User: A tryptophan on one of the helices stands out at this site on the AraC effector-binding domain-containing protein from Pseudomonadota. How does a 64-residue minibinder meet it?

The target is: MHIEEVQGLCIQGVSVRTCNADEAHPGSARIGALWGDFAAQVVPHLADGAVTYGVYHHYESDLNGSYDLLVGGDVLTRHATIDAQPWSVIDIQEGPYAVFRAQGAMPNAVIEAWGRVWAHFAEPNCPDQRAYTTDFERYGPDGVVDICIALTAT

The starting binder is: DIEKKVEKAKKAAEEAEKEFKEEVKKEKKKGKKEEYFLFVLPQKDFLIIFFYHGGKSKYYTIFF

Predicted structure:
Amino acid sequence: MHIEEVQGLCIQGVSVRTCNADEAHPGSARIGALWGDFAAQVVPHLADGAVTYGVYHHYESDLNGSYDLLVGGDVLTRHATIDAQPWSVIDIQEGPYAVFRAQGAMPNAVIEAWGRVWAHFAEPNCPDQRAYTTDFERYGPDGVVDICIALTAT
Amino acid sequence: DIEKKVEKAKKAAEEAEKEFKEEVKKEKKKGKKEEYFLFVLPQKDFLIIFFYHGGKSKYYTIFF
């Protein structure tokens, strides 16, 4: 884990509002279908070299409340945006983030990275506090995935 | 115990991956070899893994 000062960034794609309680049941889960929509509807319009993001935002409260998830890219083709596909848009909030890098065999590397996220914030004397502004997964080159958790300033 | 939960999730993900690969093989899909994975910010007890290969996709809910 390291602390990164993230610059603001606009992400465009498809979005859903959900909560973890709904995601635990197939009849109410929405996130899997959202990724399917991303693959079918957004990927054809990503510019060459675009980076995929999953952005968790508009938290009602914390992990127990509802939130929005947007799955999209940092760069879409100009034609896609002009042709009025009604993209959802979110700005990743500028600020400090705890970054947990998943590198190696997938999906195990990402599962282990999430385990490290939970262990870090579960420590009784954890010096970091989650802001619940924007959290994101950044799907970088060479199969690297970064889990970025927004922190409060101090 | 977070470590035990992580190991349980890895075993479930392994089984889900095997199932997805067999489905891809049976359908003889052509396409990109890109595979990508999605993980939801979990409320302690589950993850969602999204598999994609050659135009076929499937997601699995993995409970800890």
């Amino acid at each position: 884990m390291h602390i990164e000062e993230v610059q603001g960034l606009c992400i465009q794609g498809v979005s859903v509002r959900t909560c973890n309680a709904d995601e635990a049941h197939p009849g109410s889960a929405r996130i899997g279908a959202l990724w399917g929509d991303f693959a079918a509807q957004v990927v054809p319009h990503l510019a060459d070299g675009a980076v995929t993001y999953g952005v968790y935002h508009h938290y009602e409260s914390d992990l127990n409340g509802s939130y929005d998830l947007l799955v999209g890219g940092d760069v879409l083709t100009r034609h896609a945006t002009i042709d009025a596909q009604p993209w959802s848009v979110i700005d990743i909030q500028e600020g400090p983030y705890a970054v947990f890098r998943a590198q190696g065999a997938m999906p195990n590397a990402v599962i282990e990275a999430w385990g490290r996220v939970w262990a870090h914030f579960a420590e009784p004397n954890c010096p970091d506090q989650r802001a619940y502004t924007t959290d994101f997964e950044r799907y970088g080159p060479d199969g690297v995935v970064d889990i970025c958790i927004a922190l409060t300033a101090t | 115990d977070i470590e035990k939960k992580v190991e349980k999730a890895k075993k479930a993900a392994e089984e889900a991956e095997k199932e997805f690969k067999e489905e891809v093989k049976k359908e003889k899909k052509k396409g990109k070899k890109e595979e990508y994975f999605l993980f939801v910010l979990p409320q302690k007890d589950f993850l969602i893994i999204f598999f994609y290969h050659g135009g076929k996709s499937k997601y699995y809910t993995i409970f800890f």

Advisor: That is the target's W114, touched by binder loop residues L41 and P42. The binder's first two strands reach target residues including I31, W35 and P107, while its helix lies along I111, E112 and W118. All structures and binding effects described here are computed predictions, not laboratory measurements.

User: What does L38->V + L41->W + K44->P do?

Advisor: This variant is predicted to bind more tightly and becomes the parent sequence. On the first strand, V38 touches target P107 where leucine touched W35. In the loop, W41 keeps target W114 but gives up Y56, and P44 meets W118 where lysine had no stable partner. Ring packing against the two tryptophans may help, but no single change can be credited.

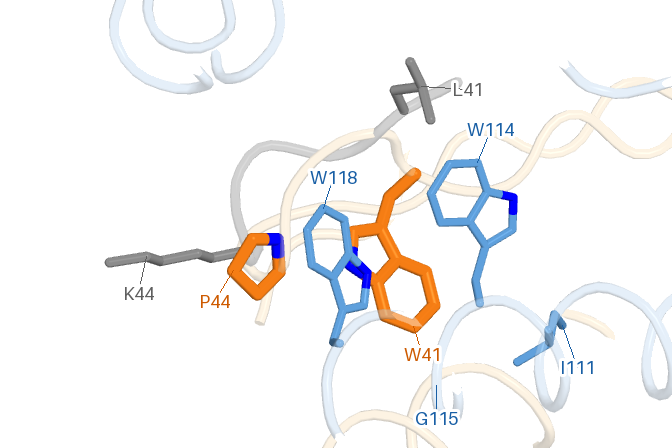
L41->W and K44->P near target W114 and W118, with old side chains gray (overlaid on the new pose), new ones orange and target residues blue. Throughout, dashed lines are the polar contacts of just the one model drawn; the discussion ignores those that don't recur across predictions.

User: And F39->V, on the first strand?

Advisor: The change is predicted to be beneficial and is carried forward. Phenylalanine lay against target W35. The binder now repositions, with V39 against target V110 and I111 and its backbone hydrogen-bonded to W114. A small, branched side chain probably lets the strand settle closer.

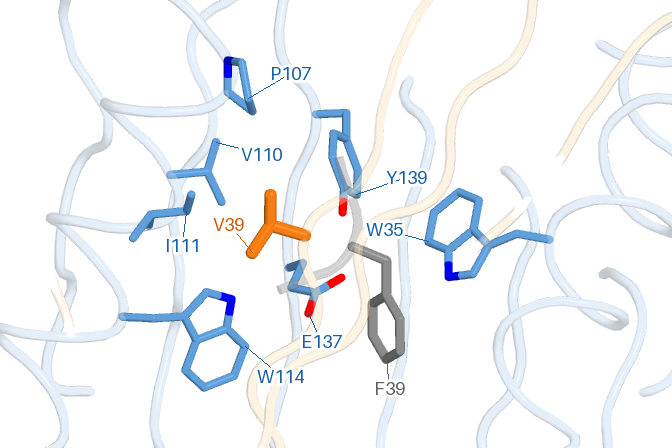
F39->V among target W35, V110, I111 and W114.

User: What about H53->F, on the second strand?

Advisor: It is predicted to bind more tightly, so F53 joins the parent sequence. Neither residue has a lasting contact with the target, which leaves the gain unexplained.

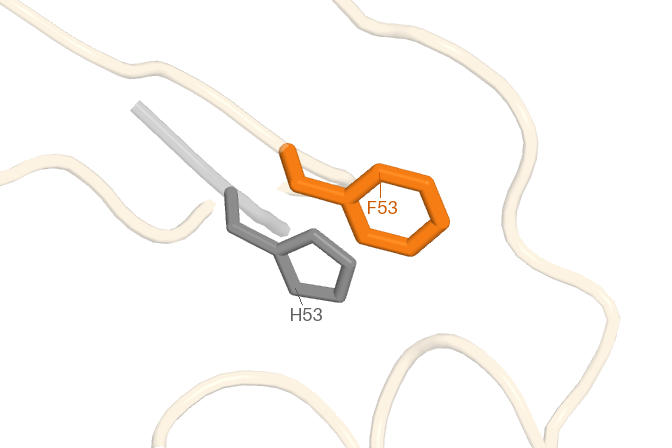
H53->F, with no target residue close enough to draw.

User: How does I48->Y fare on that strand?

Advisor: The variant is predicted to bind more weakly and is dropped. Tyrosine keeps isoleucine's contact with target I31 and adds G32, hydrogen-bonding to its backbone. Those additions don't explain the loss, though a compact aliphatic group may simply fit better.

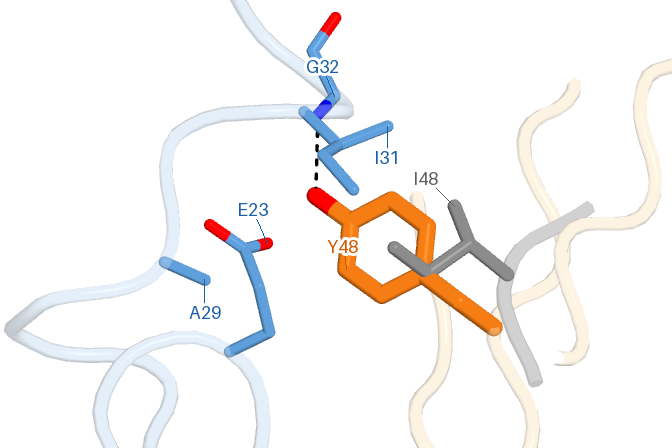
I48->Y beside target I31 and G32.

User: What happens with V39->F?

Advisor: This reversal is predicted to be strongly deleterious, so valine stays. The ring goes to target W35 and Y139, giving up V110, I111 and the backbone bond to W114. As the binder moves, its F37, V38 and V40 lose target M106, W35 and I31, respectively. The ring seems too bulky for valine's place.

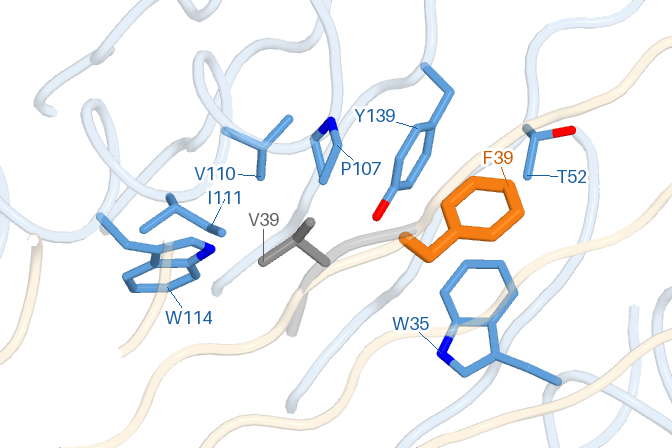
V39->F among target W35, V110, W114 and Y139.

User: And V39->F + I48->Y together?

Advisor: The pair is predicted to bind much more weakly than the parent sequence. F39 again trades valine's contacts for target W35 and Y139, and the binder shifts. Y48 adds its hydrogen bond to target G32, evidently without compensating.

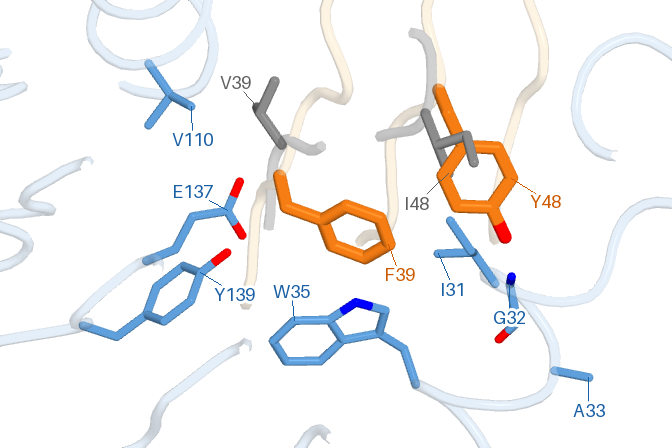
V39->F and I48->Y near target I31, G32, W35 and Y139.

User: What does F50->H do on the second strand?

Advisor: It is predicted to be strongly deleterious. Phenylalanine covers target W35 and G36, while histidine reaches only W35. The binder's loop also loses two backbone hydrogen bonds, from W41 to target W118 and from P42 to target N20. Glycine leaves an open patch on the target helix, which a broad nonpolar ring probably covers better.

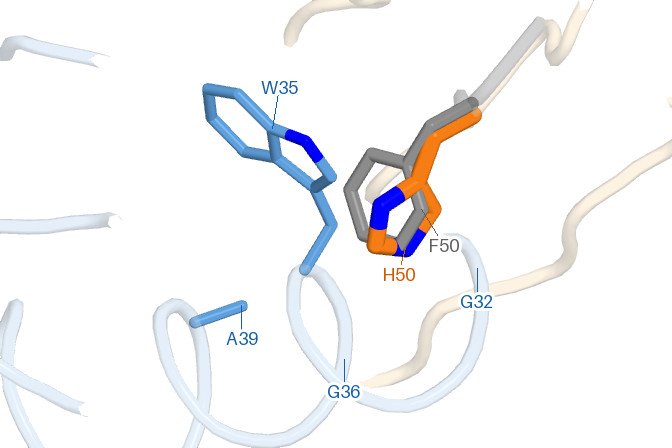
F50->H against target W35 and G36.

User: How about L47->F, on the same strand?

Advisor: Binding is predicted to be weaker, and leucine stays. It had no persistent target contact, and phenylalanine only grazes target I111. Meanwhile binder P42 loses its bond to target N20 and binder F46 leaves A24, suggesting that the extra bulk disturbs its neighbors.

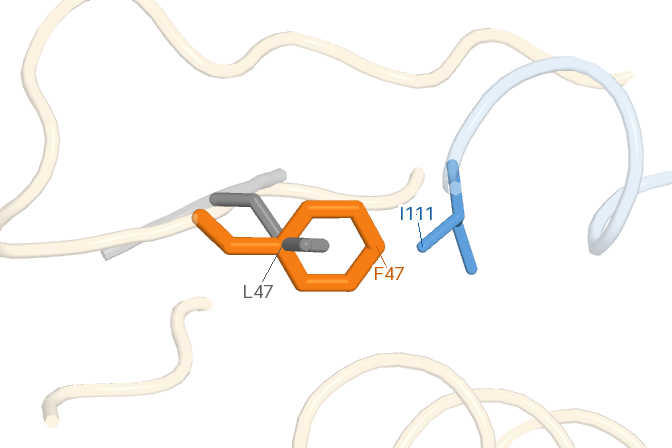
L47->F near target I111.

User: And L47->F + I48->Y?

Advisor: Together they are predicted to bind far more weakly. In an altered pose, F47 gains target I111, W114 and W118, while Y48 exchanges I31 for G32. Binder V39 loses target I111 and its bond to W114, so the new ring contacts apparently cost the first strand its fit.

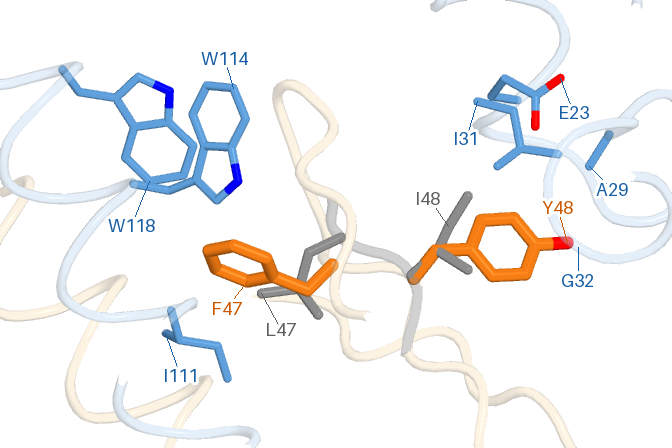
L47->F and I48->Y near target G32, I111, W114 and W118.

User: What comes of F50->N?

Advisor: This change is predicted to be strongly deleterious. Like histidine, asparagine keeps target W35 but misses G36. The backbone bonds from binder V39, W41 and P42 all disappear. Both smaller, polar replacements thus point to a need for nonpolar coverage here.

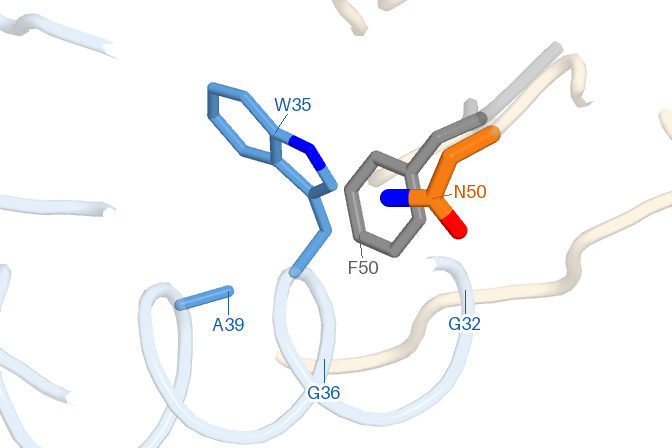
F50->N against target W35 and G36.

User: What about F37->L, on the first strand?

Advisor: The variant is predicted to bind more weakly. Phenylalanine spans target M106 and P107, whereas leucine touches only P107, and binder P42 loses its bond to target N20. Leucine is also nonpolar, so what it lacks is probably the ring's reach.

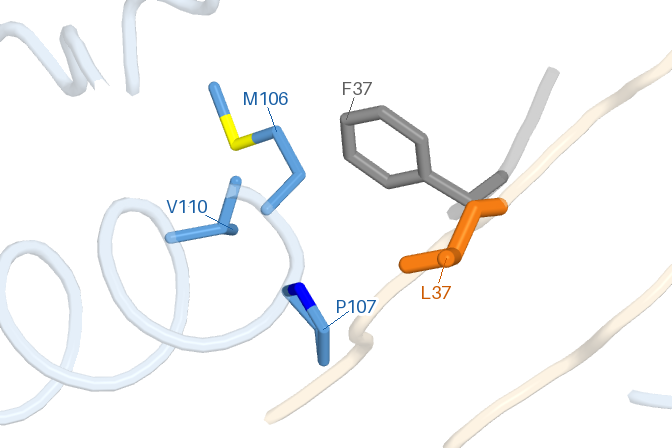
F37->L beside target M106 and P107.

User: And F46->D, on the second strand?

Advisor: Much weaker binding is predicted. The ring rested on target E23 and A24, but aspartate merely brushes N20, and the bond from binder P42 is lost. The likely costs are lost packing and a negative charge placed near the target's glutamate.

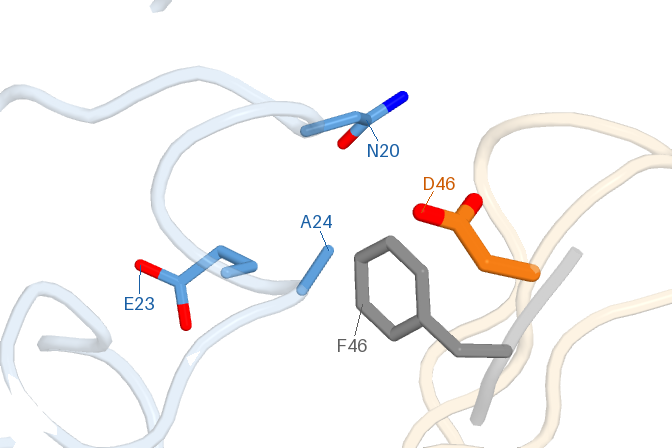
F46->D near target N20, E23 and A24.

User: How does V39->F + L47->F turn out?

Advisor: It is predicted to bind much more weakly. F47 gains target I111 and W118, but F39 again moves to W35 and Y139, displacing the binder and losing the bond to W114. V39->F alone is already very costly in the predictions, and the second ring offers no rescue.

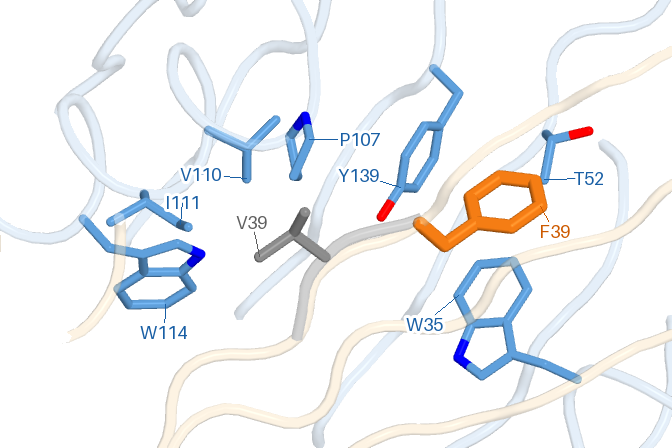
V39->F among target W35, I111, W114 and Y139.

User: What about V39->F + W41->T + Q43->P?

Advisor: The combination is predicted to be strongly deleterious. F39 gives up valine's contacts and only skims target Y139. T41 lightly touches target Y56, abandoning tryptophan's packing on W114 and W118 and its backbone bond to W118. P43 meets target N20, as glutamine did. With V39->F present, the cost of the loop changes can't be separated out.

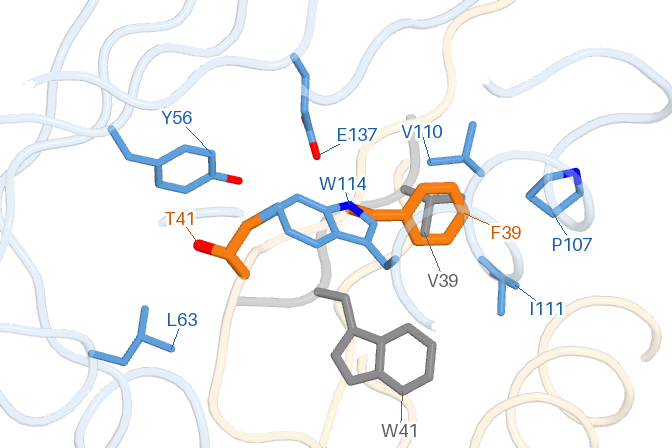
V39->F and W41->T near target Y56, V110 and W114.

User: And I49->F, on the second strand?

Advisor: This variant is predicted to bind more weakly. Phenylalanine presses on target I111, which isoleucine only grazed, but binder V6, P42 and F46 lose target E112, N20 and A24, respectively. The larger group may prop the surfaces apart.

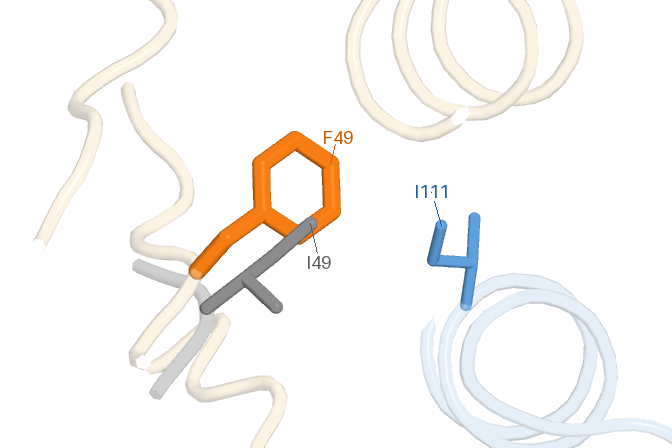
I49->F against target I111.

User: What does E34->W do, in the loop before the first strand?

Advisor: It is predicted to be deleterious and is not kept. Glutamate lightly touches target V43, and tryptophan finds no regular partner. So small a difference in contacts says little about the cause.

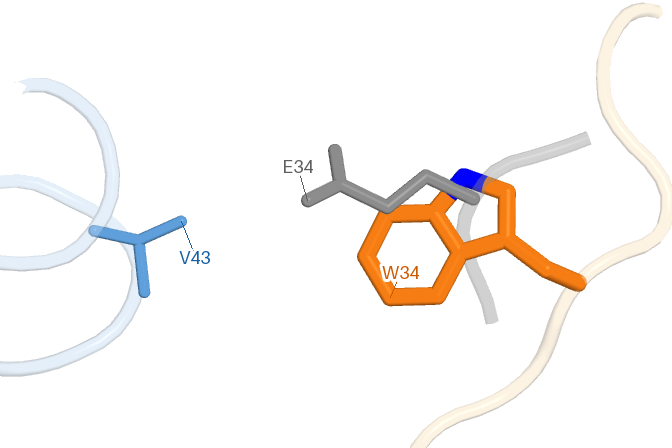
E34->W near target V43.

User: And E34->M + Q43->D?

Advisor: This pair is predicted to bind more tightly and becomes the parent sequence. M34 brushes target V43 as glutamate did, and binder D43 keeps glutamine's contact with target N20. Binder V39 now also packs against target W114, which may contribute, but neither change is isolated.

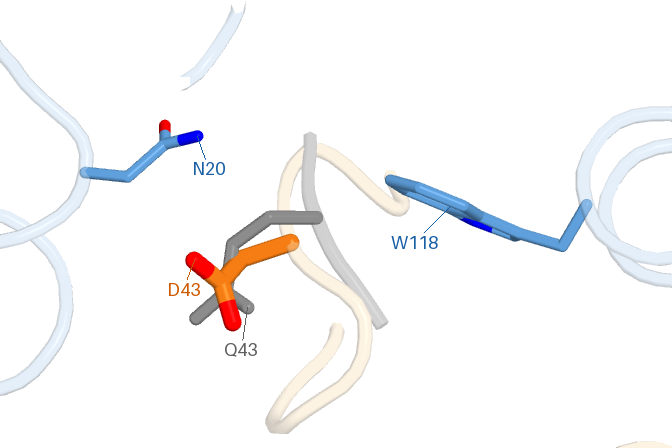
Q43->D near target N20 and W118.

User: What happens with P42->A + Y52->V + F63->L?

Advisor: The variant is predicted to bind far more weakly. In the loop, A42 bonds through its backbone to target W118, where proline bonded to N20. On the second strand, V52 loses tyrosine's contact with target A39. On the third, binder L63 keeps target A24, although binder F46 leaves it. Lost rigidity and lost aromatic coverage are both plausible causes.

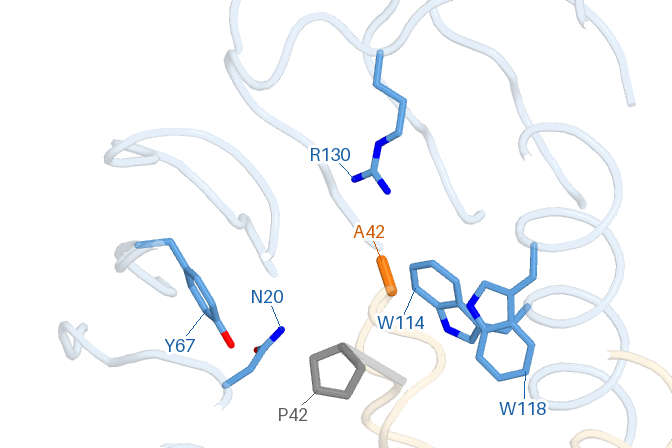
P42->A near target N20, W114 and W118.

User: How about I2->V, on the helix?

Advisor: It is predicted to be neutral, and the parent sequence stays. Isoleucine touches target G115, W118 and A119, and valine only G115, so the other two contacts seem to add little.

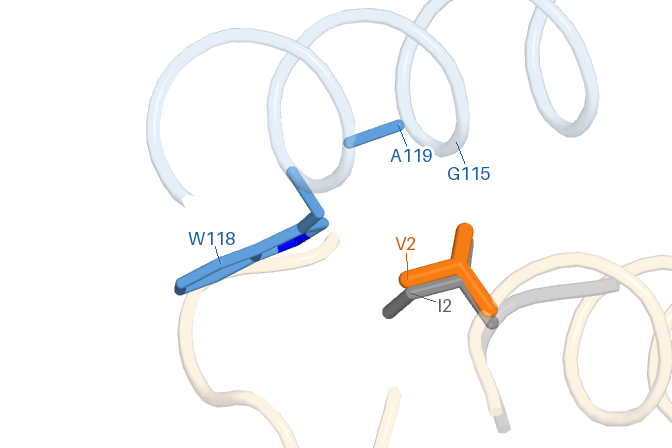
I2->V beside target G115, W118 and A119.

User: Which design comes out best, and what does this target want?

Advisor: The best carries E34->M + L38->V + F39->V + L41->W + Q43->D + K44->P + H53->F. It is predicted to bind much more tightly than the start, and its interface is modelled with confidence.

Its sequence is: DIEKKVEKAKKAAEEAEKEFKEEVKKEKKKGKKMEYFVVVWPDPDFLIIFFYFGGKSKYYTIFF

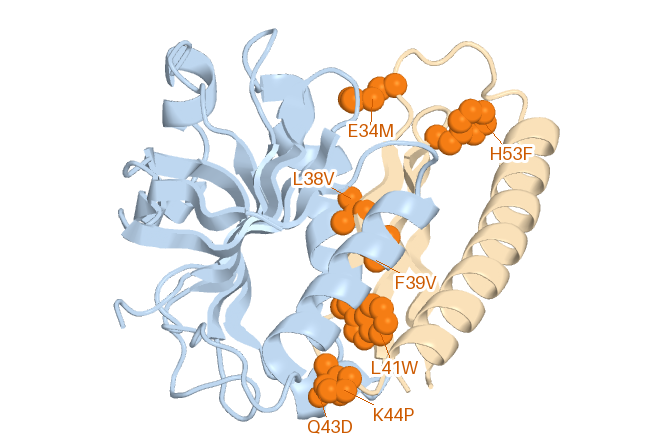
The final complex, with the target pale blue, the binder pale orange and the changed side chains as orange spheres.

The predictions favor a compact valine at binder position 39, packed against target V110, I111 and W114, with its backbone bonded to W114. They favor phenylalanine at three binder positions: 37 over target M106 and P107, 46 over E23 and A24, and 50 over W35 and G36.

In the loop, the favored design sets W41 and P44 against target W118 and bonds P42 to target N20, although these positions were only changed in groups. Binder F53 is preferred for reasons the contacts don't reveal, and position 2 tolerates valine.

The predictions disfavor polar replacements at binder positions 46 and 50, leucine at 37 and tryptophan at 34. They also disfavor aromatic rings at 39, 47, 48 and 49, where aliphatic side chains do better even when a ring makes new contacts.